# Mutating a nanobody against an archaeal ThiN domain

The surface covered by this nanobody lay mostly on the target's C-terminal helix and the end of a neighbouring helix, where charged side chains mixed with hydrophobic ones and exposed backbone. The target was the thiamine-phosphate synthase ThiN domain-containing protein from a Candidatus Methanomethylophilaceae archaeon.

Target sequence: MLRKNGKPKFGSAEQMSYVLLSVMKFDPKMRCNVNLEYSAELVELMEECGLSIEYMDRKNNRKLLTGELVTATIKEVGYVPDVLVDKDKNKNEKLVRILASDPYDMLDKLESFL

Starting nanobody (VHH, 126 residues): QVQLVESGGGLVQAGGSLRLSCAASGRTFSDYNMGWFRQAPGKEREIVGAIMRITGRKYYADSVRGRVTISRDYAQNTVYLQMNSLKPEDTAVYYCAAARHLLYRAAGQPERYDYWGQGTQVTVSS

All structures and outcomes here came from computation, with no experimental measurement. Numbering runs sequentially along each chain and follows no antibody scheme. Each round tested a mutation against the baseline, meaning the best design up to that point.

## Round 1: L to T at position 102

Changing L to T at position 102 in CDR3 was expected to hurt badly. The binder's L102 had made a backbone-to-backbone hydrogen bond with target S112, but the mutant could not be placed reliably on the target.

Threonine can make the same backbone bond, so that contact did not explain the result. Its short, polar, beta-branched side chain may have suited the loop's shape less well.

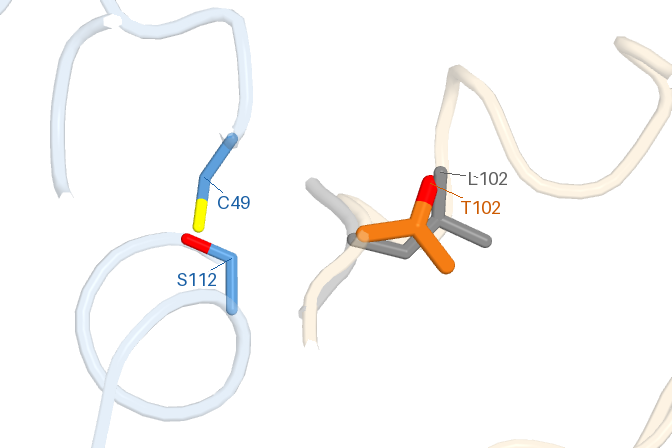
L to T at binder position 102 near target C49 and S112, with the old side chain in gray, the new one in orange and target residues in blue. Each close-up shows one of several predicted models, with close polar atoms joined by dashes; the text follows the consensus of the predictions, so the two can differ.

## Round 2: N to S at position 33

The predicted effect of N to S at position 33 in CDR1 was positive. The binder's N33 had made no steady contact, and the smaller serine only grazed target E111.

Elsewhere, binder R53 gained a backbone hydrogen bond to target E111, while binder L102 and L103 lost their backbone bonds to target S112 and C49, respectively. Serine may have let CDR2 settle more comfortably, though this mixed exchange did not clearly explain the gain. S33 joined the baseline.

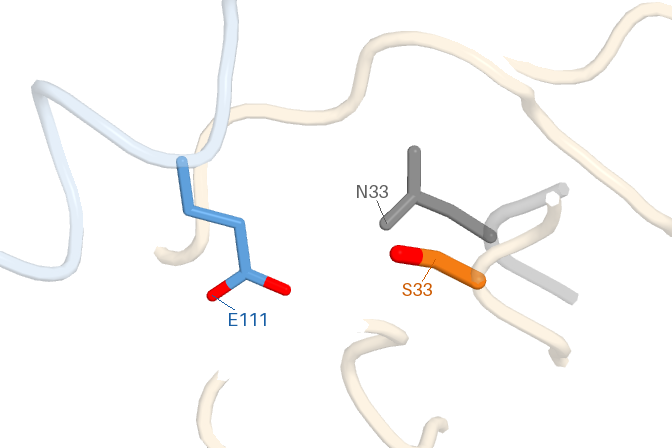
N to S at binder position 33, with target E111.

## Round 3: L to F at position 102

With L to F at position 102, the nanobody was predicted to bind far more weakly. Binder L102 now only brushed target S112, yet the phenylalanine variant gave no dependable complex.

Phenylalanine is hydrophobic too, so that property alone was evidently insufficient. Leucine's particular shape may have supported CDR3, and it stayed.

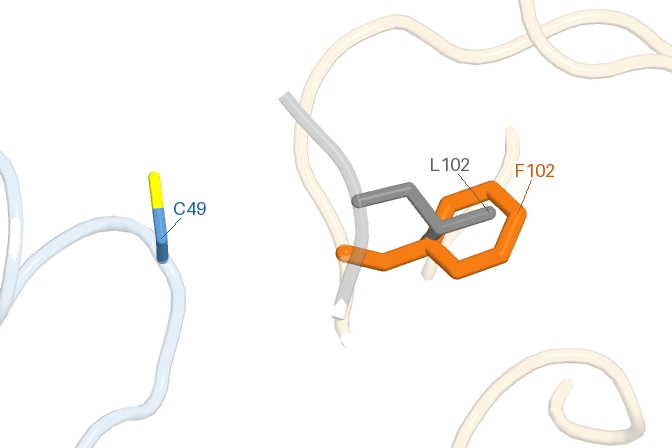
L to F at binder position 102, with target C49.

## Round 4: Y to R at position 104

Swapping Y to R at position 104 in CDR3 was expected to enhance affinity. The binder's tyrosine had rested against target D108. Arginine preserved that packing and added a salt bridge to the same residue.

A long, positive side chain plausibly suited this exposed acid better than a neutral ring. R104 was carried forward alongside S33.

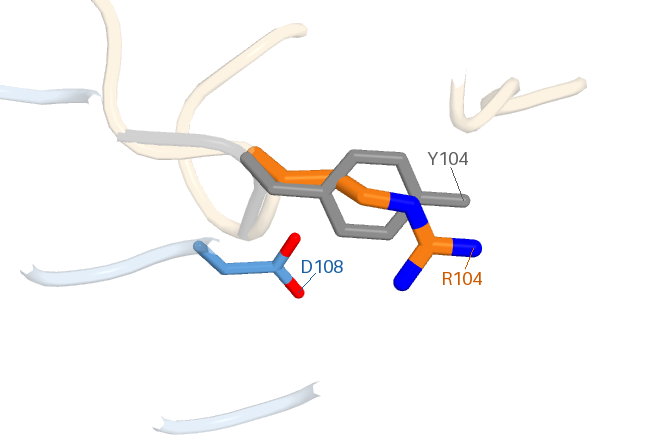
Y to R at binder position 104, with target D108.

## Round 5: R to K at position 104

Going from R to K at position 104 was expected to reduce affinity. Lysine still lay against target D108, but the salt bridge disappeared.

Positive charge alone therefore seemed insufficient. Arginine's guanidinium group reaches farther and offers more hydrogen-bond donors, which may have let it engage the carboxylate. The baseline kept R104.

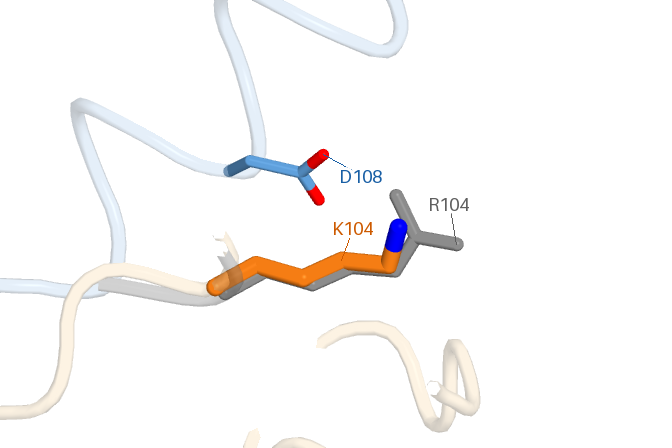
R to K at binder position 104, with target D108.

## Round 6: L to F at position 102

Tested on the baseline containing R104, L to F at position 102 had a strongly negative predicted effect. Leucine's contact with target S112 was again marginal, and phenylalanine again left the binding arrangement uncertain. The new salt bridge nearby did not make the ring tolerable, so L102 remained.

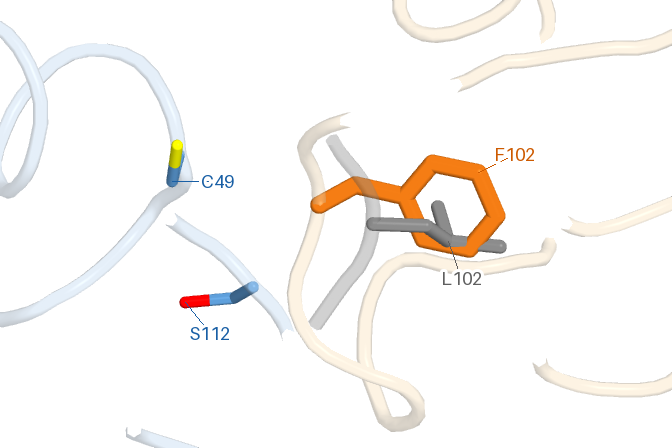
L to F at binder position 102, with target C49 and S112.

## Round 7: R to D at position 53

The mutation R to D at position 53 in CDR2 was expected to hurt severely. Binder R53 had donated a hydrogen bond to the backbone of L114, the target's last residue. With aspartate, no trustworthy placement emerged.

Aspartate is much shorter and cannot donate that bond. Its negative charge may also have been unwelcome near target E111 and the chain's end. R53 was retained.

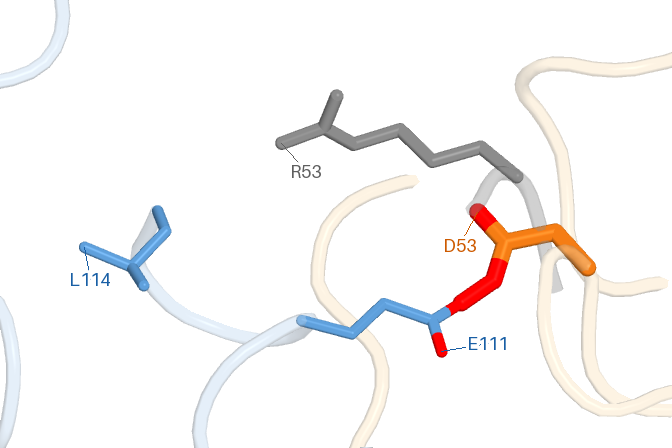
R to D at binder position 53, with target E111 and L114.

## Round 8: H to V at position 101

Changing H to V at position 101 in CDR3 was expected to reduce affinity sharply. Binder H101 had nestled against target L45, C49 and F113 while hydrogen bonding to the backbone of target S112. The valine variant had no convincing bound structure.

Histidine apparently did double duty, covering a hydrophobic patch and satisfying a polar backbone group. Valine has less reach and no polar side-chain atoms. The histidine stayed.

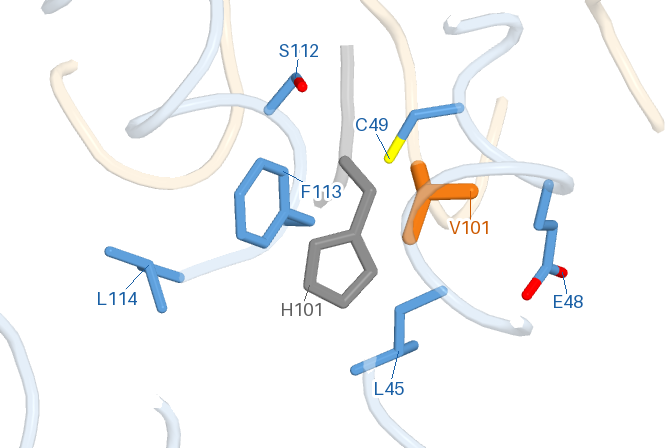
H to V at binder position 101, with target L45, E48, C49, S112, F113 and L114.

## Round 9: L to Y at position 102

For L to Y at position 102, the predicted effect was strongly negative. The binder's light touch on target S112 gave way to a complex that could not be modelled with confidence.

Threonine, phenylalanine and tyrosine had now all fared poorly. Leucine's sparse contacts did not account for this, but a role in shaping the loop between binder H101 and L103 would fit all three results. L102 was kept.

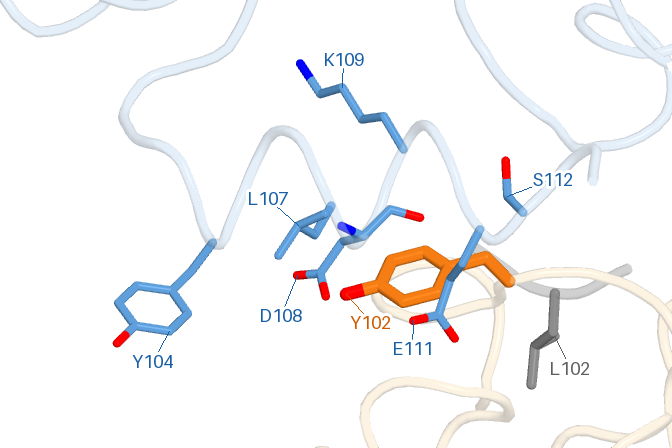
L to Y at binder position 102, overlaid on the earlier design's pose, with target Y104, L107, D108, K109, E111 and S112.

## Round 10: I to L at position 54

The predicted effect of I to L at position 54 in CDR2 was essentially neutral. Binder I54 had leaned on target E111 and L114. Leucine kept the E111 contact and made a backbone hydrogen bond to it, but lost L114. Binder T55 also stopped packing against target E111.

A similarly sized hydrophobic residue seemed an adequate substitute, but with no clear gain the baseline kept I54.

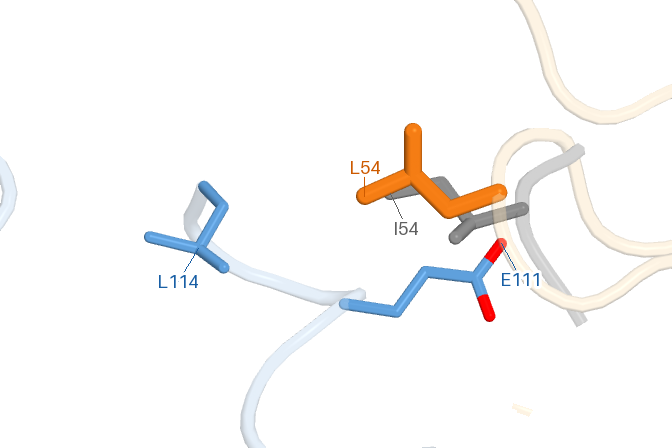
I to L at binder position 54, with target E111 and L114.

## Round 11: I to K at position 54

The variant with I to K at position 54 was predicted to bind more weakly. Like leucine, lysine touched target E111 and bonded to it through the backbone, while the contact with target L114 and binder T55's packing were lost. Binder R53 gained a hydrogen bond to the target E111 backbone.

Since leucine had tolerated the same losses, the contacts did not explain the difference. Lysine's charge, which found no salt bridge, may have been a poor fit here. I54 remained.

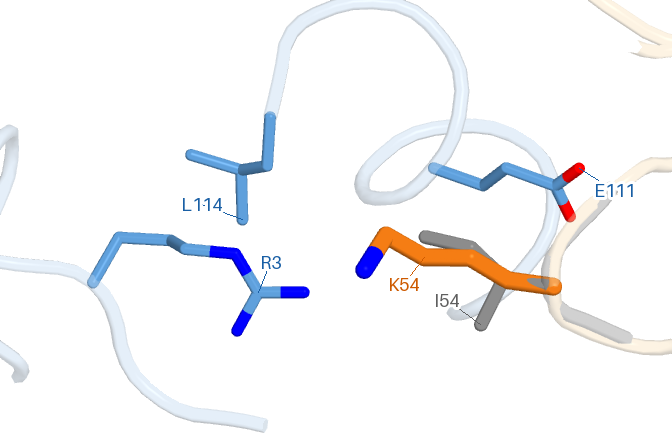
I to K at binder position 54, with target R3, E111 and L114.

## Round 12: R to K at position 57

Substituting R to K at position 57 in CDR2 was expected to hurt considerably. Binder R57 had both packed against target D108 and formed a salt bridge with it. Lysine kept only the bridge.

Binder M52 also lost contact with target E111, and binder H101 lost its packing on target C49 and its bond to the target S112 backbone. New hydrogen bonds from binder L103 and R112 to the backbones of target C49 and E47, respectively, did not compensate. Arginine's broad, flat end may have helped seat the whole interface, and it was retained.

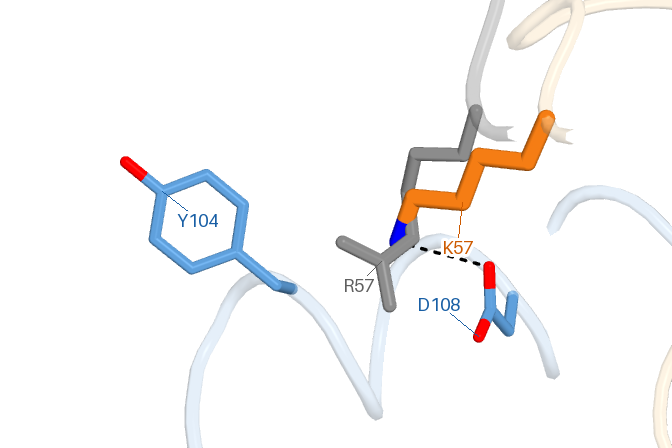
R to K at binder position 57, with target Y104 and D108.

## Round 13: A to L at position 106

With A to L at position 106 in CDR3, the nanobody was predicted to bind more tightly. Alanine had made no steady contact, whereas leucine reached target G50. Binder R112 also gained a hydrogen bond to the backbone of target C49.

Glycine has no side chain to shield its backbone, so leucine probably found an open surface to cover. L106 joined S33 and R104 in the baseline.

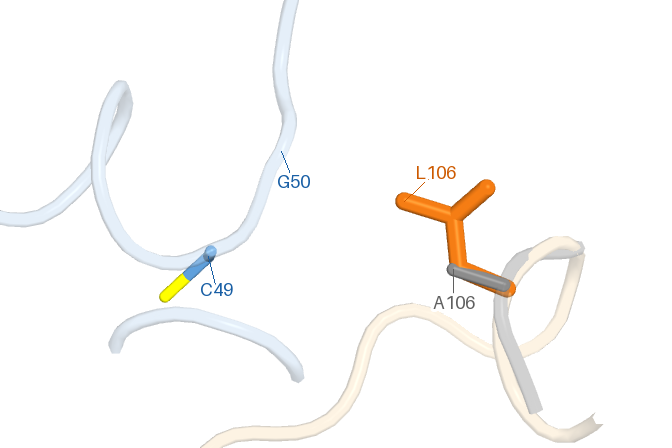
A to L at binder position 106, with target C49 and G50.

## Round 14: R to L at position 105

The change from R to L at position 105 in CDR3 was expected to reduce affinity greatly. Binder R105 had formed a salt bridge with target D82, despite sitting near the positive target K109. Leucine made no lasting contact, and the nanobody shifted.

Binder R53 lost its backbone bond to target E111, binder L106 left target G50, and binder R112 lost its bond to target C49. The salt bridge apparently anchored the loop and outweighed the nearby repulsion, so R105 stayed.

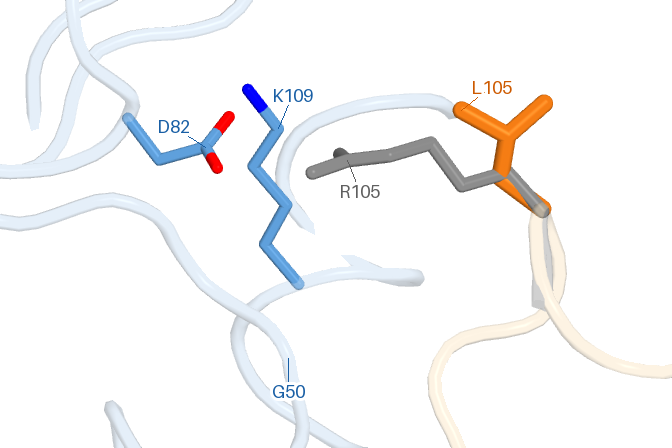
R to L at binder position 105, with target G50, D82 and K109.

## Round 15: D to T at position 31

Mutating D to T at position 31 in CDR1 was expected to leave affinity about unchanged. Binder D31 had formed a salt bridge with target R3, while threonine made no steady contact.

That bridge seemed to contribute little, perhaps because water competes well for charges at the rim of an interface. The baseline kept D31.

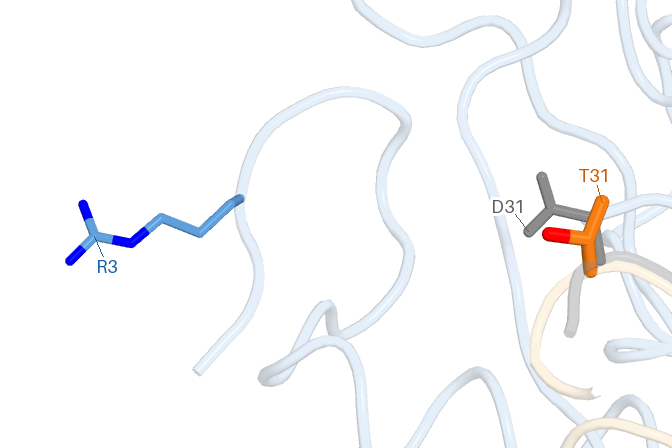
D to T at binder position 31, with target R3.

## Round 16: R to E at position 112

The predicted effect of R to E at position 112 in CDR3 was strongly negative. Binder R112 had hydrogen bonded to the backbones of target E48 and C49, whereas glutamate held no steady contact. Binder L106 lost target G50, binder R105 gained a bond to that glycine's backbone, and binder T55 moved its packing from target E111 to L107.

The C-terminal end of a helix exposes carbonyl oxygens, which generally favor positive donors. Glutamate probably faced repulsion there, and R112 was kept.

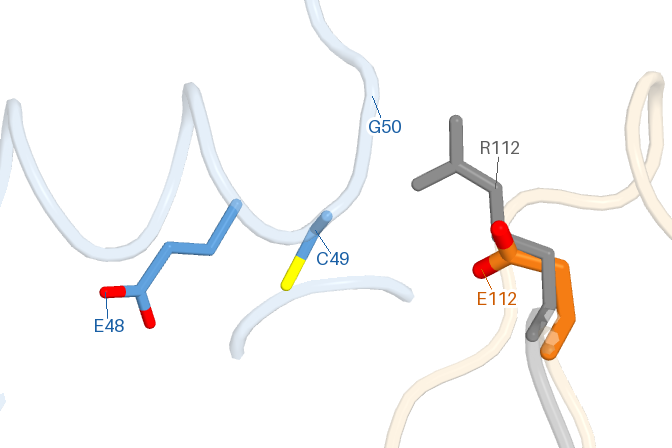
R to E at binder position 112, with target E48, C49 and G50.

## Round 17: I to D at position 54

Changing I to D at position 54 was expected to hurt substantially. In this baseline, binder I54 lay against target E111 and L114 and made a backbone hydrogen bond to E111. Aspartate yielded no reliable docked structure.

It likely removed hydrophobic cover while putting an acid beside target E111. Together with the leucine and lysine results, this suggested a preference for an uncharged, aliphatic residue. I54 stayed.

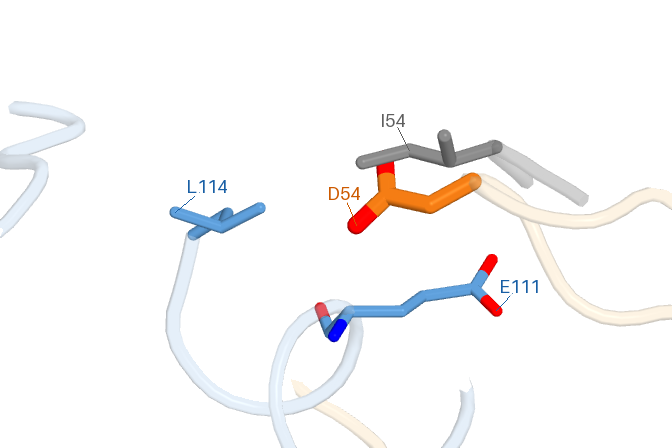
I to D at binder position 54, overlaid on the earlier design's pose, with target E111 and L114.

## The final design

The best design was the baseline from round 13, carrying N to S at position 33, Y to R at position 104 and A to L at position 106. It was predicted to bind far more tightly than the starting nanobody, with a confidently modelled interface.

Final sequence: QVQLVESGGGLVQAGGSLRLSCAASGRTFSDYSMGWFRQAPGKEREIVGAIMRITGRKYYADSVRGRVTISRDYAQNTVYLQMNSLKPEDTAVYYCAAARHLLRRLAGQPERYDYWGQGTQVTVSS

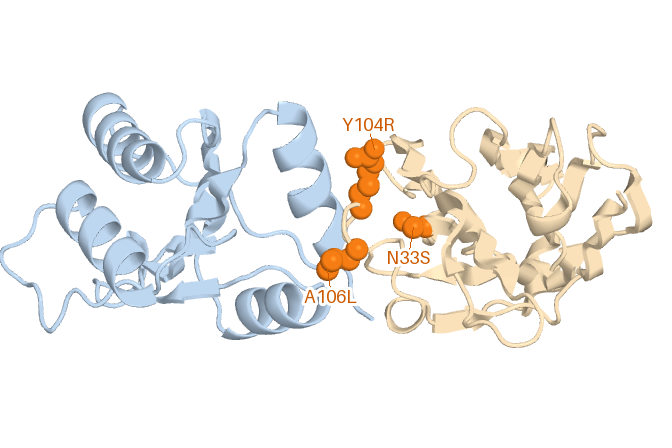
The whole final complex, with the target in pale blue, the binder in pale orange and the side chains that differ from the start as orange spheres.

## What this target wants from a binder

The predictions favored arginine at binder positions 57 and 104 for target D108, and at 105 for target D82. They also favored it at binder positions 53 and 112, where it bonded to exposed backbone at target L114 and at target E48 and C49, respectively.

Around target L45, C49 and F113, the preference was for binder H101, which combined packing with a hydrogen bond. Leucine was favored at binder position 106 over target G50, isoleucine or leucine at 54, and the smaller serine at 33. Binder M52 and T55 against target E111, and binder L103 against target L51, K109 and S112, also formed part of the interface but were never varied.

The predictions argued against acids at binder positions 53, 54 and 112, lysine at 54, 57 and 104, valine at 101 and leucine at 105. They also favored leaving binder L102 alone despite its minimal contact, whereas the salt bridge from binder D31 appeared dispensable.